Scientist: The target is the pathogenicity island protein from Ureibacillus sinduriensis, possibly one domain of it, and the binder is a nanobody.
Target sequence: MEALEHDEMARVNGLLIGITGLLYTCSVNRNSAVYIELINNEWVAWSETYESHKRNKYIKSKTIASGSTFEYVLSKLKRYLENIKKNAFALKR
Starting nanobody sequence: EVQLVESGGGLVQAGESLRLSCAASGSTSPINLMGWYRQPPGKQREGVAAIIGTGTAFYAESVKGRFAISKANAKNTVYLQMNSLRPEDTAVYYCKVIVDMKEYWGQGTQVTVSS

Here is the predicted structure of the unmutated complex.
């Protein structure tokens, strides 16, 4: 079934299953995570980052991609994650 | 290392309500997702509801309009309010949290709905 195929694609690409066919996630670092959700027949990927300023805590959200297929949005999310990894590696030099 | 303590299960008649709770302790990082999952007798475990950092809630179609997930951030506690219960809601209910690339599961609590 298609929802189980999405679960498998997510697992192969390092995501954990929130709810089968609906929600997937992984951590980016200690303070941020990414999500893929199906809403109104559209797939949306976004990131959430926990920040604090003078004891005030907030969550900043940033849309990464949206589209009609899971495969498209997953590919965009993978590219986003790879770019973060490349930037982190370069900064260690 | 995260520890989960679940409570609130039991035996009820169809149409009644129950409230499950799950307290998470031991995390030094923000919890990315807290959720409830159930395993009906003789079936695979399935997702019921999840809530993420912004407070956005997600539900399986079979429970929409009857169940409500919420969280108390100061307590790292997630709740599942289960209204209008049906015999097919009978299952072991598990709490899960996702933090720092890891899944942590509770021990499970039995919910039984008699007709």
């Amino acid at each position: 079934m298609e929802a189980l195929e999405h679960d498998e694609m997510a697992r192969v690409n390092g995501l954990l299953i929130g709810i089968t066919g609906l929600l997937y996630t992984c951590s980016v670092n200690r303070n941020s995570a990414v999500y893929i959700e199906l809403i109104n027949n559209e797939w949306v990927a976004w990131s959430e980052t926990y920040e604090s300023h003078k004891r005030n805590k907030y969550i900043k959200s940033k849309t990464i991609a949206s589209g009609s297929t899971f495969e498209y949005v997953l590919s965009k999310l993978k590219r986003y994650l790879e770019n973060i990894k490349k930037n982190a590696f370069a900064l260690k030099r | 290392e995260v520890q989960l303590v679940e409570s609130g299960g039991g035996l009820v008649q169809a149409g009644e309500s129950l409230r499950l709770s799950c307290a998470a302790s031991g995390s030094t990082s923000p919890i990315n997702l807290m959720g409830w999952y159930r395993q009906p007798p003789g079936k695979q475990r399935e997702g019921v509801a999840a809530i993420i950092g912004t407070g956005t809630a997600f539900y399986a179609e079979s429970v929409k309009g009857r169940f409500a997930i919420s969280k108390a951030n100061a307590k790292n506690t997630v709740y599942l309010q289960m209204n209008s219960l049906r015999p097919e809601d009978t299952a072991v209910y598990y709490c899960k949290v996702i933090v720092d690339m890891k899944e942590y599961w509770g021990q499970g609590t039995q919910v039984t709905v008699s007709s």
Structures and outcomes alike are computed: each effect is a structure prediction model's judgement of the interface, and no experiment has confirmed any of them. Residues are numbered sequentially along each chain. Leu33 sits in the binder's first CDR loop (CDR1). Is L33Q expected to increase the affinity of the binder for the target?

Colleague: No; a large decrease is expected, so the starting design remains the current lead. Leu33 packs against the target's Leu23, and the model can't place Gln33 with any confidence. Probably a polar side chain is a poor partner for that nonpolar leucine.

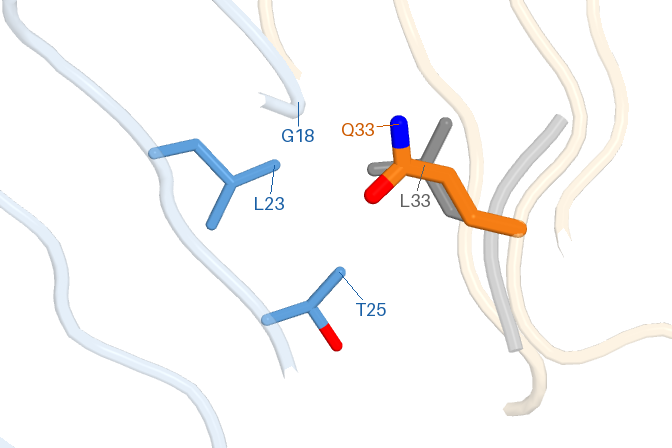
Close-up of L33Q, with the old side chain in gray, the new one in orange and the target's Gly18, Leu23 and Thr25 in blue. Here and below, any dashes link polar atoms that lie close in one sampled model; some don't hold up in repeat predictions, and the text doesn't count them.

Scientist: Next is Ile52, in the second CDR loop (CDR2). Is the I52H variant a stronger binder?

Colleague: No, it's predicted to be a weaker binder, and the lead stays put. His52 still lies against the target's Tyr35 and Trp46, as Ile52 does, and adds a hydrogen bond to the target's Glu37. The cost shows up next door: the binder's Thr54 loses its hydrogen bond to Glu48 and its packing on Glu48 and Ile59, though it now meets Trp46. A likely reading is that the new bond doesn't repay those losses.

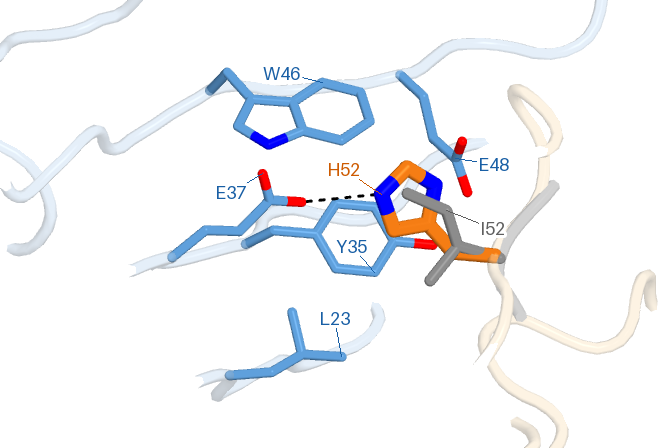
Close-up of I52H with the target's Leu23, Tyr35, Glu37, Trp46 and Glu48.

Scientist: Back to CDR1, at Asn32. How does N32T alter the way the binder recognises the target?

Colleague: Recognition is predicted to improve, and N32T becomes the current lead. Asn32 hydrogen-bonds to the target's Ser27 and packs on Ala33. Thr32 gives up the bond to Ser27, keeps Ala33 and adds packing on Tyr50. The backbone hydrogen bond to Tyr35 survives. Threonine's methyl group probably suits this spot between an alanine and an aromatic ring.

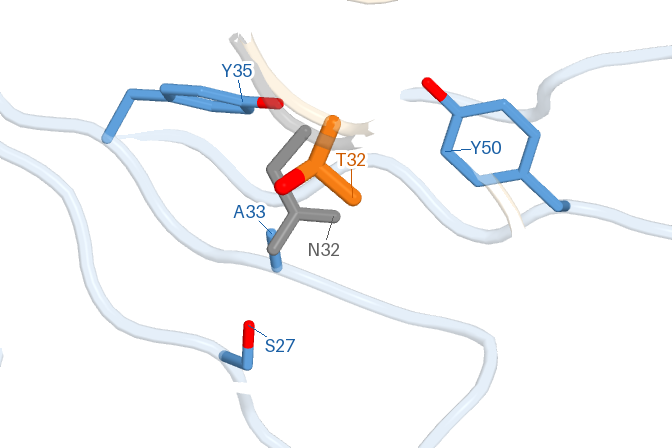
Close-up of N32T with the target's Ser27, Ala33, Tyr35 and Tyr50.

Scientist: On that lead, what about Glu103 in the third CDR loop (CDR3)? Is E103L expected to increase the affinity?

Colleague: No; a large decrease is expected, and the N32T lead is kept. Glu103 packs on the target's Leu16, whereas Leu103 has no reliable position in the model. One nonpolar side chain beside another looks reasonable on paper, so the contacts don't explain the size of this drop.

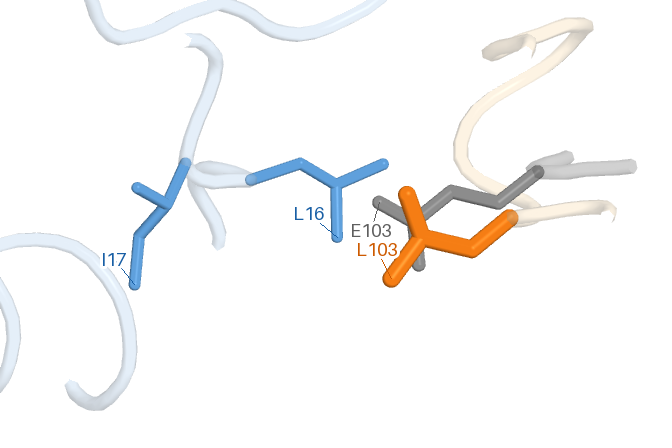
Close-up of E103L with the target's Leu16 and Ile17.

Scientist: Now three edits together, one in each CDR loop: S29A/T54N/I98P. Is this variant a stronger binder?

Colleague: No, it's predicted to be a much weaker binder, and the lead doesn't change. In the lead, Ser29 hydrogen-bonds to the target's Arg30, Thr54 bonds to Glu48 and packs on Glu48 and Ile59, and Ile98 packs on Leu16. None of the three replacements is placed confidently. Alanine can't replace serine's side-chain hydrogen bond, which may contribute, but nothing here separates the three edits.

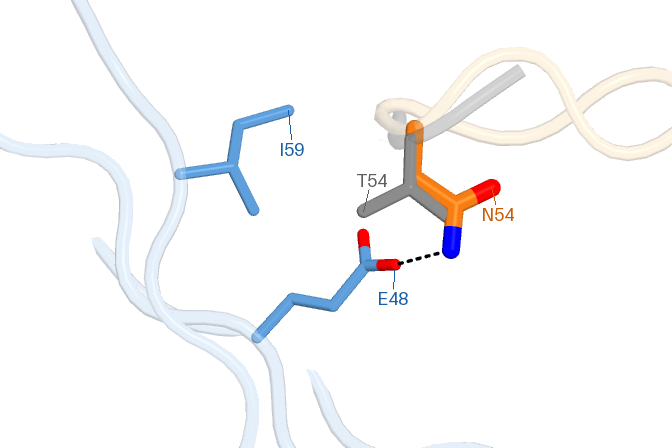
Close-up of T54N with the target's Glu48 and Ile59.

Scientist: Position 32 again, with a smaller hydroxyl side chain. How does T32S alter recognition?

Colleague: Recognition is predicted to worsen, and Thr32 stays in the lead. Ser32 keeps the backbone hydrogen bond to the target's Tyr35 but loses the packing on Ala33 and Tyr50. The binder's Asp100 also lets go of the target's Arg30. Serine is threonine without the methyl group, so the missing methyl is the likely cause.

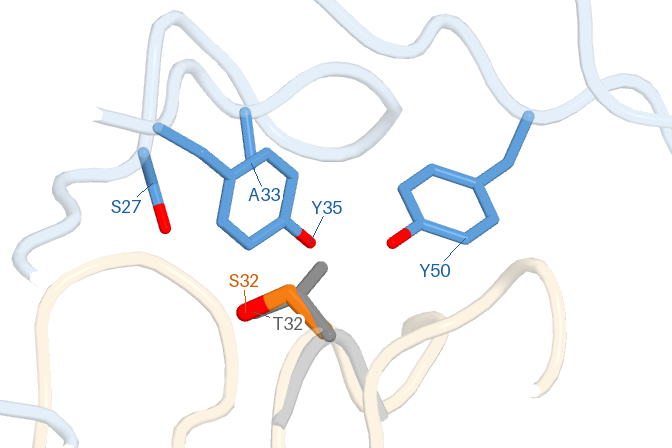
Close-up of T32S with the target's Ser27, Ala33, Tyr35 and Tyr50.

Scientist: Another triple: S29R in CDR1, with K96Y and D100E in CDR3. Is S29R/K96Y/D100E expected to increase the affinity?

Colleague: No; a large decrease is expected, and the lead holds. Arg29 replaces a hydrogen bond to the target's Arg30 with packing that brings two positive charges close together. Tyr96 only grazes Ile17 and Gly18, where Lys96 bonds to the backbone of Ile17. Glu100 has just a faint contact with Ser27 and Arg30, where Asp100 forms a salt bridge with Arg30. The binder's Leu33 and Met101 gain some packing, on Leu23 and Cys26. The like charges probably hurt, but the edits' shares can't be told apart.

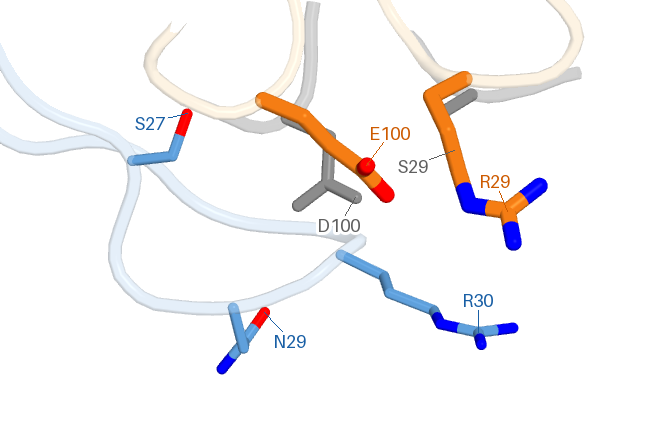
Close-up of S29R and D100E with the target's Ser27, Asn29 and Arg30.

Scientist: And P30Y/L33R/Y59W, with two edits in CDR1 and one in CDR2? Is this variant a stronger binder?

Colleague: No, it's predicted to be a much weaker binder, so the lead is unchanged. Pro30 packs on the target's Tyr50. Leu33 has light contact with Gly18, Leu23 and Thr25, and Tyr59 with Leu22. The model gives no dependable position for any of the new side chains. A charged arginine near Leu23 is a plausible problem, in line with L33Q, but the other two edits could matter as well.

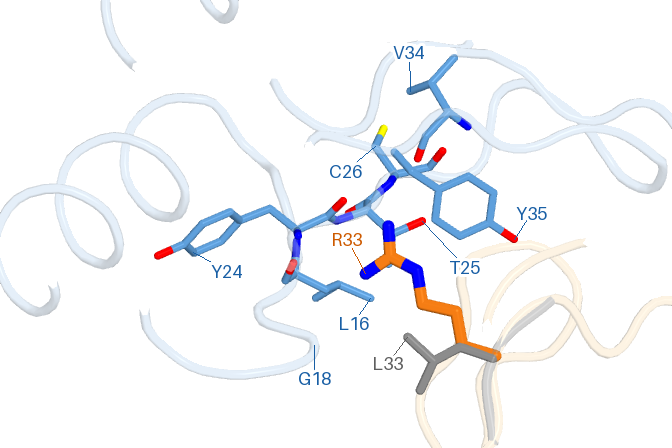
Close-up of L33R, laid onto the earlier design's pose, with target residues including Gly18, Leu23, Thr25 and Tyr35.

Scientist: Ile52 once more, this time swapped for an aromatic. How does I52F alter recognition?

Colleague: Recognition is predicted to worsen greatly, and Ile52 stays. It packs on the target's Tyr35 and Trp46, while Phe52 can't be positioned with confidence. Phenylalanine is bulkier than isoleucine, so it may simply not fit, although the contacts don't show that directly.

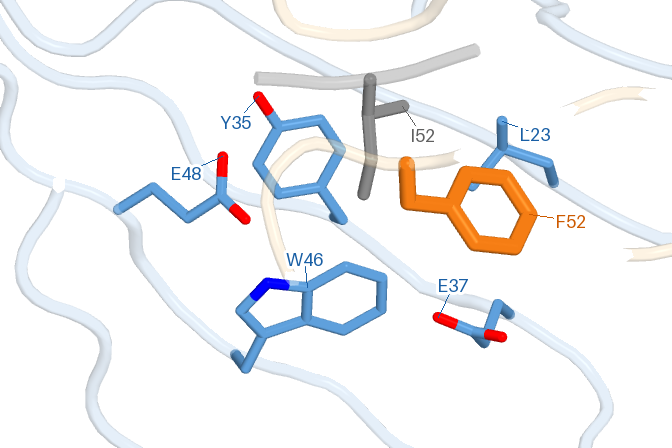
Close-up of I52F with the target's Leu23, Tyr35, Glu37, Trp46 and Glu48.

Scientist: Then S29F/T32N/I52T, which puts the original asparagine back at 32. Is it expected to increase the affinity?

Colleague: No; a decrease is expected, and the lead carries on as it was. Phe29 packs on the target's Arg30 in place of Ser29's hydrogen bond. Asn32 regains its bond to Ser27 but loses Tyr50. Thr52 keeps Tyr35 and bonds to Glu48, but gives up Trp46, which the binder's Phe58 now reaches. Returning to Asn32 probably accounts for part of the drop, since N32T on its own was a predicted gain. The rest can't be assigned.

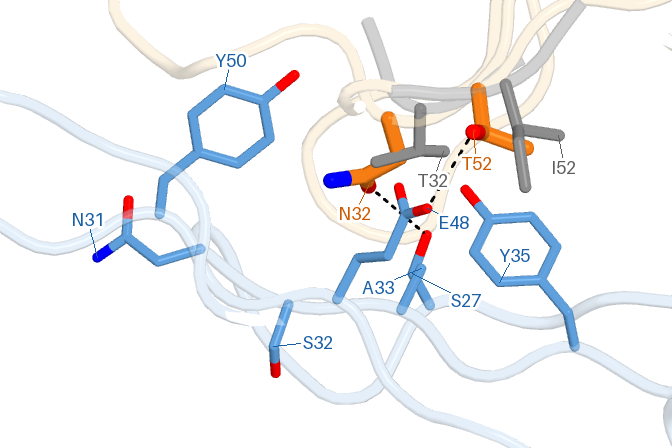
Close-up of T32N and I52T with target residues including Ser27, Ala33, Tyr35, Glu48 and Tyr50.

Scientist: Lys96 in CDR3, alone this time. Is the K96I variant a stronger binder?

Colleague: No, it's predicted to be a much weaker binder, and Lys96 is retained. Its side chain hydrogen-bonds to the backbone of the target's Ile17. Ile96 has no trustworthy placement, and an isoleucine side chain can't form a hydrogen bond at all, which probably explains the loss.

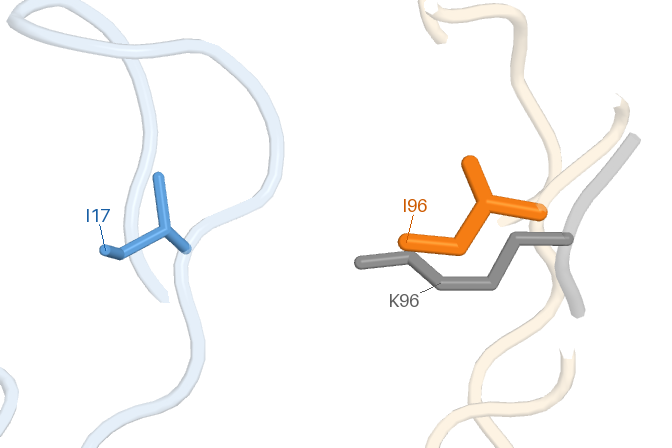
Close-up of K96I with the target's Ile17.

Scientist: Back to Glu103, now with the side chain removed. How does E103G alter recognition?

Colleague: Recognition is predicted to worsen greatly, so Glu103 remains. It packs on the target's Leu16, and Gly103 keeps no lasting contact with the target. With no side chain, glycine presumably has nothing to cover that leucine.

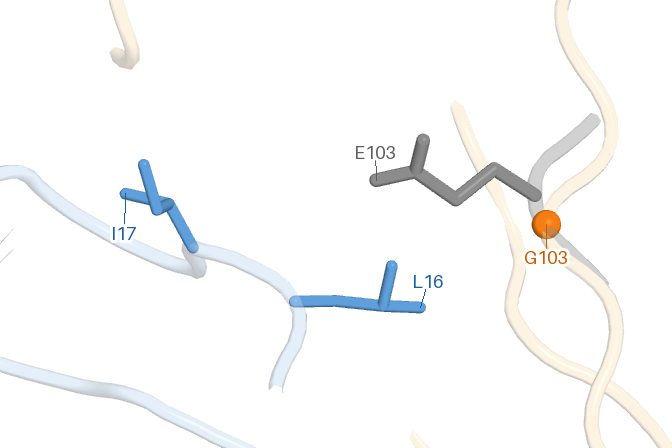
Close-up of E103G with the target's Leu16 and Ile17.

Scientist: Here's I31F/T32K/I52F, with two edits in CDR1 and one in CDR2. Is it expected to increase the affinity?

Colleague: No; a large decrease is expected, and the lead survives again. Ile31 makes a backbone hydrogen bond to the target's Tyr50, Thr32 packs on Ala33 and Tyr50, and Ile52 packs on Tyr35 and Trp46. All three new side chains are left without a confident position. I52F alone already carries a large predicted loss, so it's a likely contributor, but the effects of I31F and T32K stay unknown.

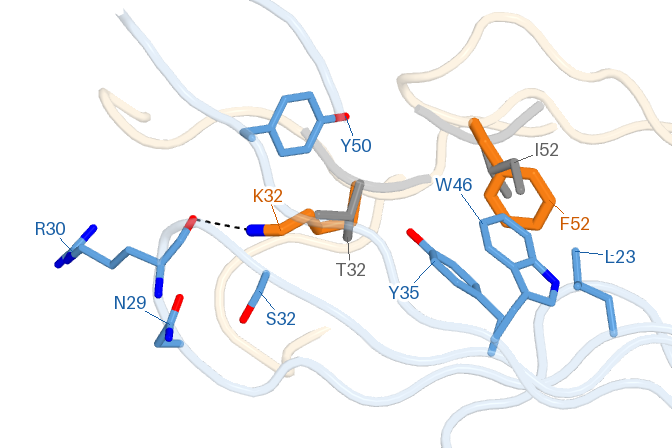
Close-up of T32K and I52F with target residues including Arg30, Tyr35, Trp46 and Tyr50.

Scientist: Thr54 in CDR2 as a single edit: is the T54I variant a stronger binder?

Colleague: No, it's predicted to bind about as well, so the lead isn't replaced. Thr54 hydrogen-bonds to the target's Glu48 and packs on Glu48 and Ile59. Ile54 still packs on Ile59 and reaches Glu48 through a backbone hydrogen bond instead. Elsewhere, the binder's Ile52 gains Leu23, and Met101 gains Leu16 and Cys26. The lost polar contact and the added nonpolar ones seem to balance.

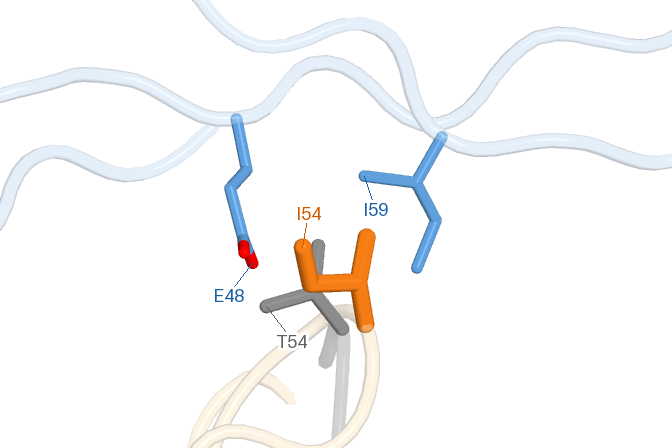
Close-up of T54I with the target's Glu48 and Ile59.

Scientist: What about an acidic residue at 52? How does I52E alter recognition?

Colleague: Recognition is predicted to worsen greatly, and Ile52 keeps its place. Glu52 still packs on the target's Tyr35 and Trp46, so the loss isn't about missing those two. It does bring a negative charge close to the target's Glu48, and repulsion between them is the probable reason.

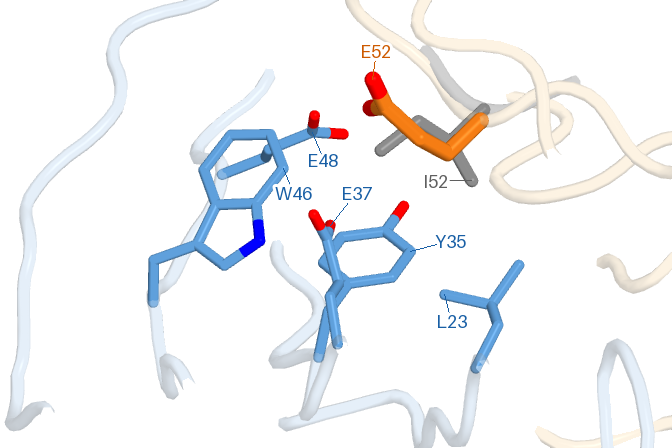
Close-up of I52E with the target's Leu23, Tyr35, Glu37, Trp46 and Glu48.

Scientist: And Leu33 to a small polar residue. Is L33S expected to increase the affinity?

Colleague: No; a large decrease is expected, and Leu33 stays in the lead. Its contact with the target's Gly18, Leu23 and Thr25 is only light in this lead, yet Ser33 has no confident position there. As with L33Q, a polar side chain probably suits this spot badly, though such light contacts don't account for so large a drop.

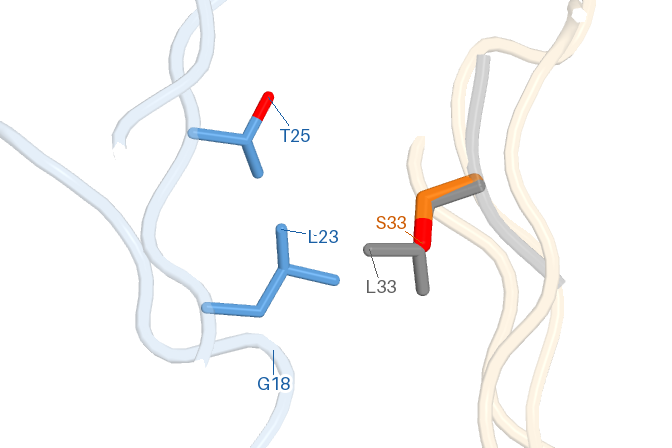
Close-up of L33S with the target's Gly18, Leu23 and Thr25.

Scientist: Gly53 in CDR2 hasn't come up yet. Is the G53P variant a stronger binder?

Colleague: Yes, it's predicted to be stronger, and it becomes the current lead, now carrying N32T and G53P. Gly53 makes a backbone hydrogen bond to the target's Glu48. Pro53 loses that but packs on Tyr50. The binder's Phe58 adds Trp46, and Met101 adds Leu16 and Cys26, while Asp100 loses Arg30. Proline's nonpolar ring against an aromatic residue is the likely benefit.

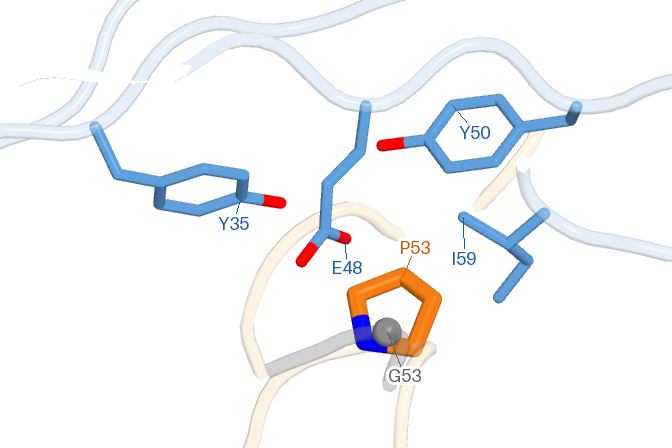
Close-up of G53P with the target's Tyr35, Glu48, Tyr50 and Ile59.

Scientist: On that lead, F58V in CDR2 with I98L and M101Q in CDR3. How does F58V/I98L/M101Q alter recognition?

Colleague: Recognition is predicted to improve, and this variant takes over as the lead. Val58 swaps Phe58's contact with the target's Trp46 for Ile19 and Leu22, while keeping Leu23 and Glu37. Leu98 packs on Leu16 just as Ile98 does. Gln101 keeps Leu16, Cys26 and the backbone hydrogen bond to Ser27, and its side chain adds hydrogen bonds to the backbone of Gly14 and Ser27. Those added bonds may help, but the gain belongs to the set, because no edit was tried alone.

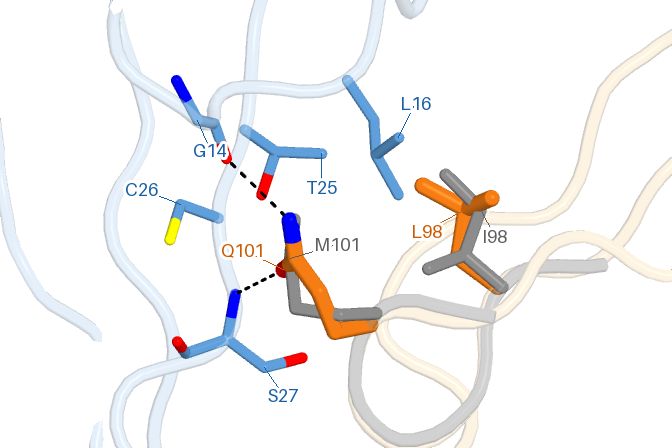
Close-up of I98L and M101Q with the target's Gly14, Leu16, Thr25, Cys26 and Ser27.

Scientist: So which design is the best overall?

Colleague: That last one, with N32T, G53P, F58V, I98L and M101Q. It's predicted to bind far better than the starting design, and the model is confident of its interface.
Final nanobody sequence: EVQLVESGGGLVQAGESLRLSCAASGSTSPITLMGWYRQPPGKQREGVAAIIPTGTAVYAESVKGRFAISKANAKNTVYLQMNSLRPEDTAVYYCKVLVDQKEYWGQGTQVTVSS

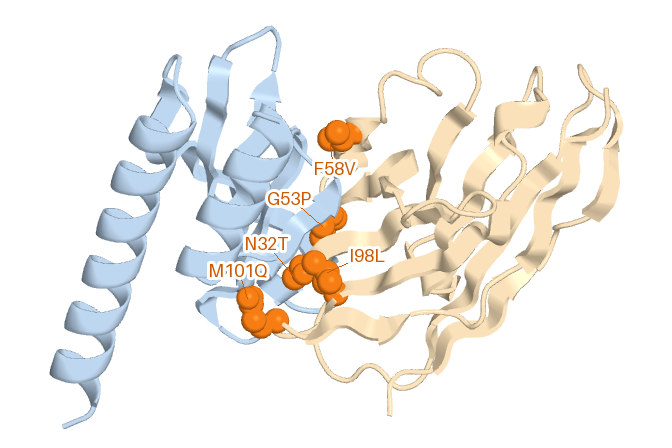
The whole final complex, with the target in pale blue, the binder in pale orange and the side chains that differ from the start as orange spheres.

Scientist: What does this target want from a binder, then?

Colleague: The predictions favor nonpolar side chains of the right size over much of the surface, plus a few well-placed polar ones.

In CDR1, they favor leucine at 33: glutamine and serine each cost a lot. At 32 they prefer threonine to asparagine or serine, in keeping with a methyl group near the target's Ala33 and Tyr50.

In CDR2, isoleucine at 52 faces the target's Tyr35 and Trp46. Histidine, phenylalanine and glutamate all do worse there, even when the packing survives, and an acid is a particular risk so close to Glu48. Proline at 53 is favored for its contact with Tyr50. Position 54 accepts threonine or isoleucine about equally.

In CDR3, keep the lysine at 96, which bonds to the backbone of Ile17, and the glutamate at 103, beside Leu16. Leucine and glycine both fail at 103, and the contacts explain only the glycine result.

Scientist: And where should I stay cautious?

Colleague: Val58, Leu98 and Gln101 are favored only as a group. Every replacement of Ser29 came in a losing combination, as did the one change to Asp100, so keeping both is prudent rather than proven. The same goes for Pro30, Ile31 and Tyr59. The things to avoid are polar side chains at 33, extra bulk or charge at 52, and positive charge near the target's Arg30, though that last one rests on a single combined variant.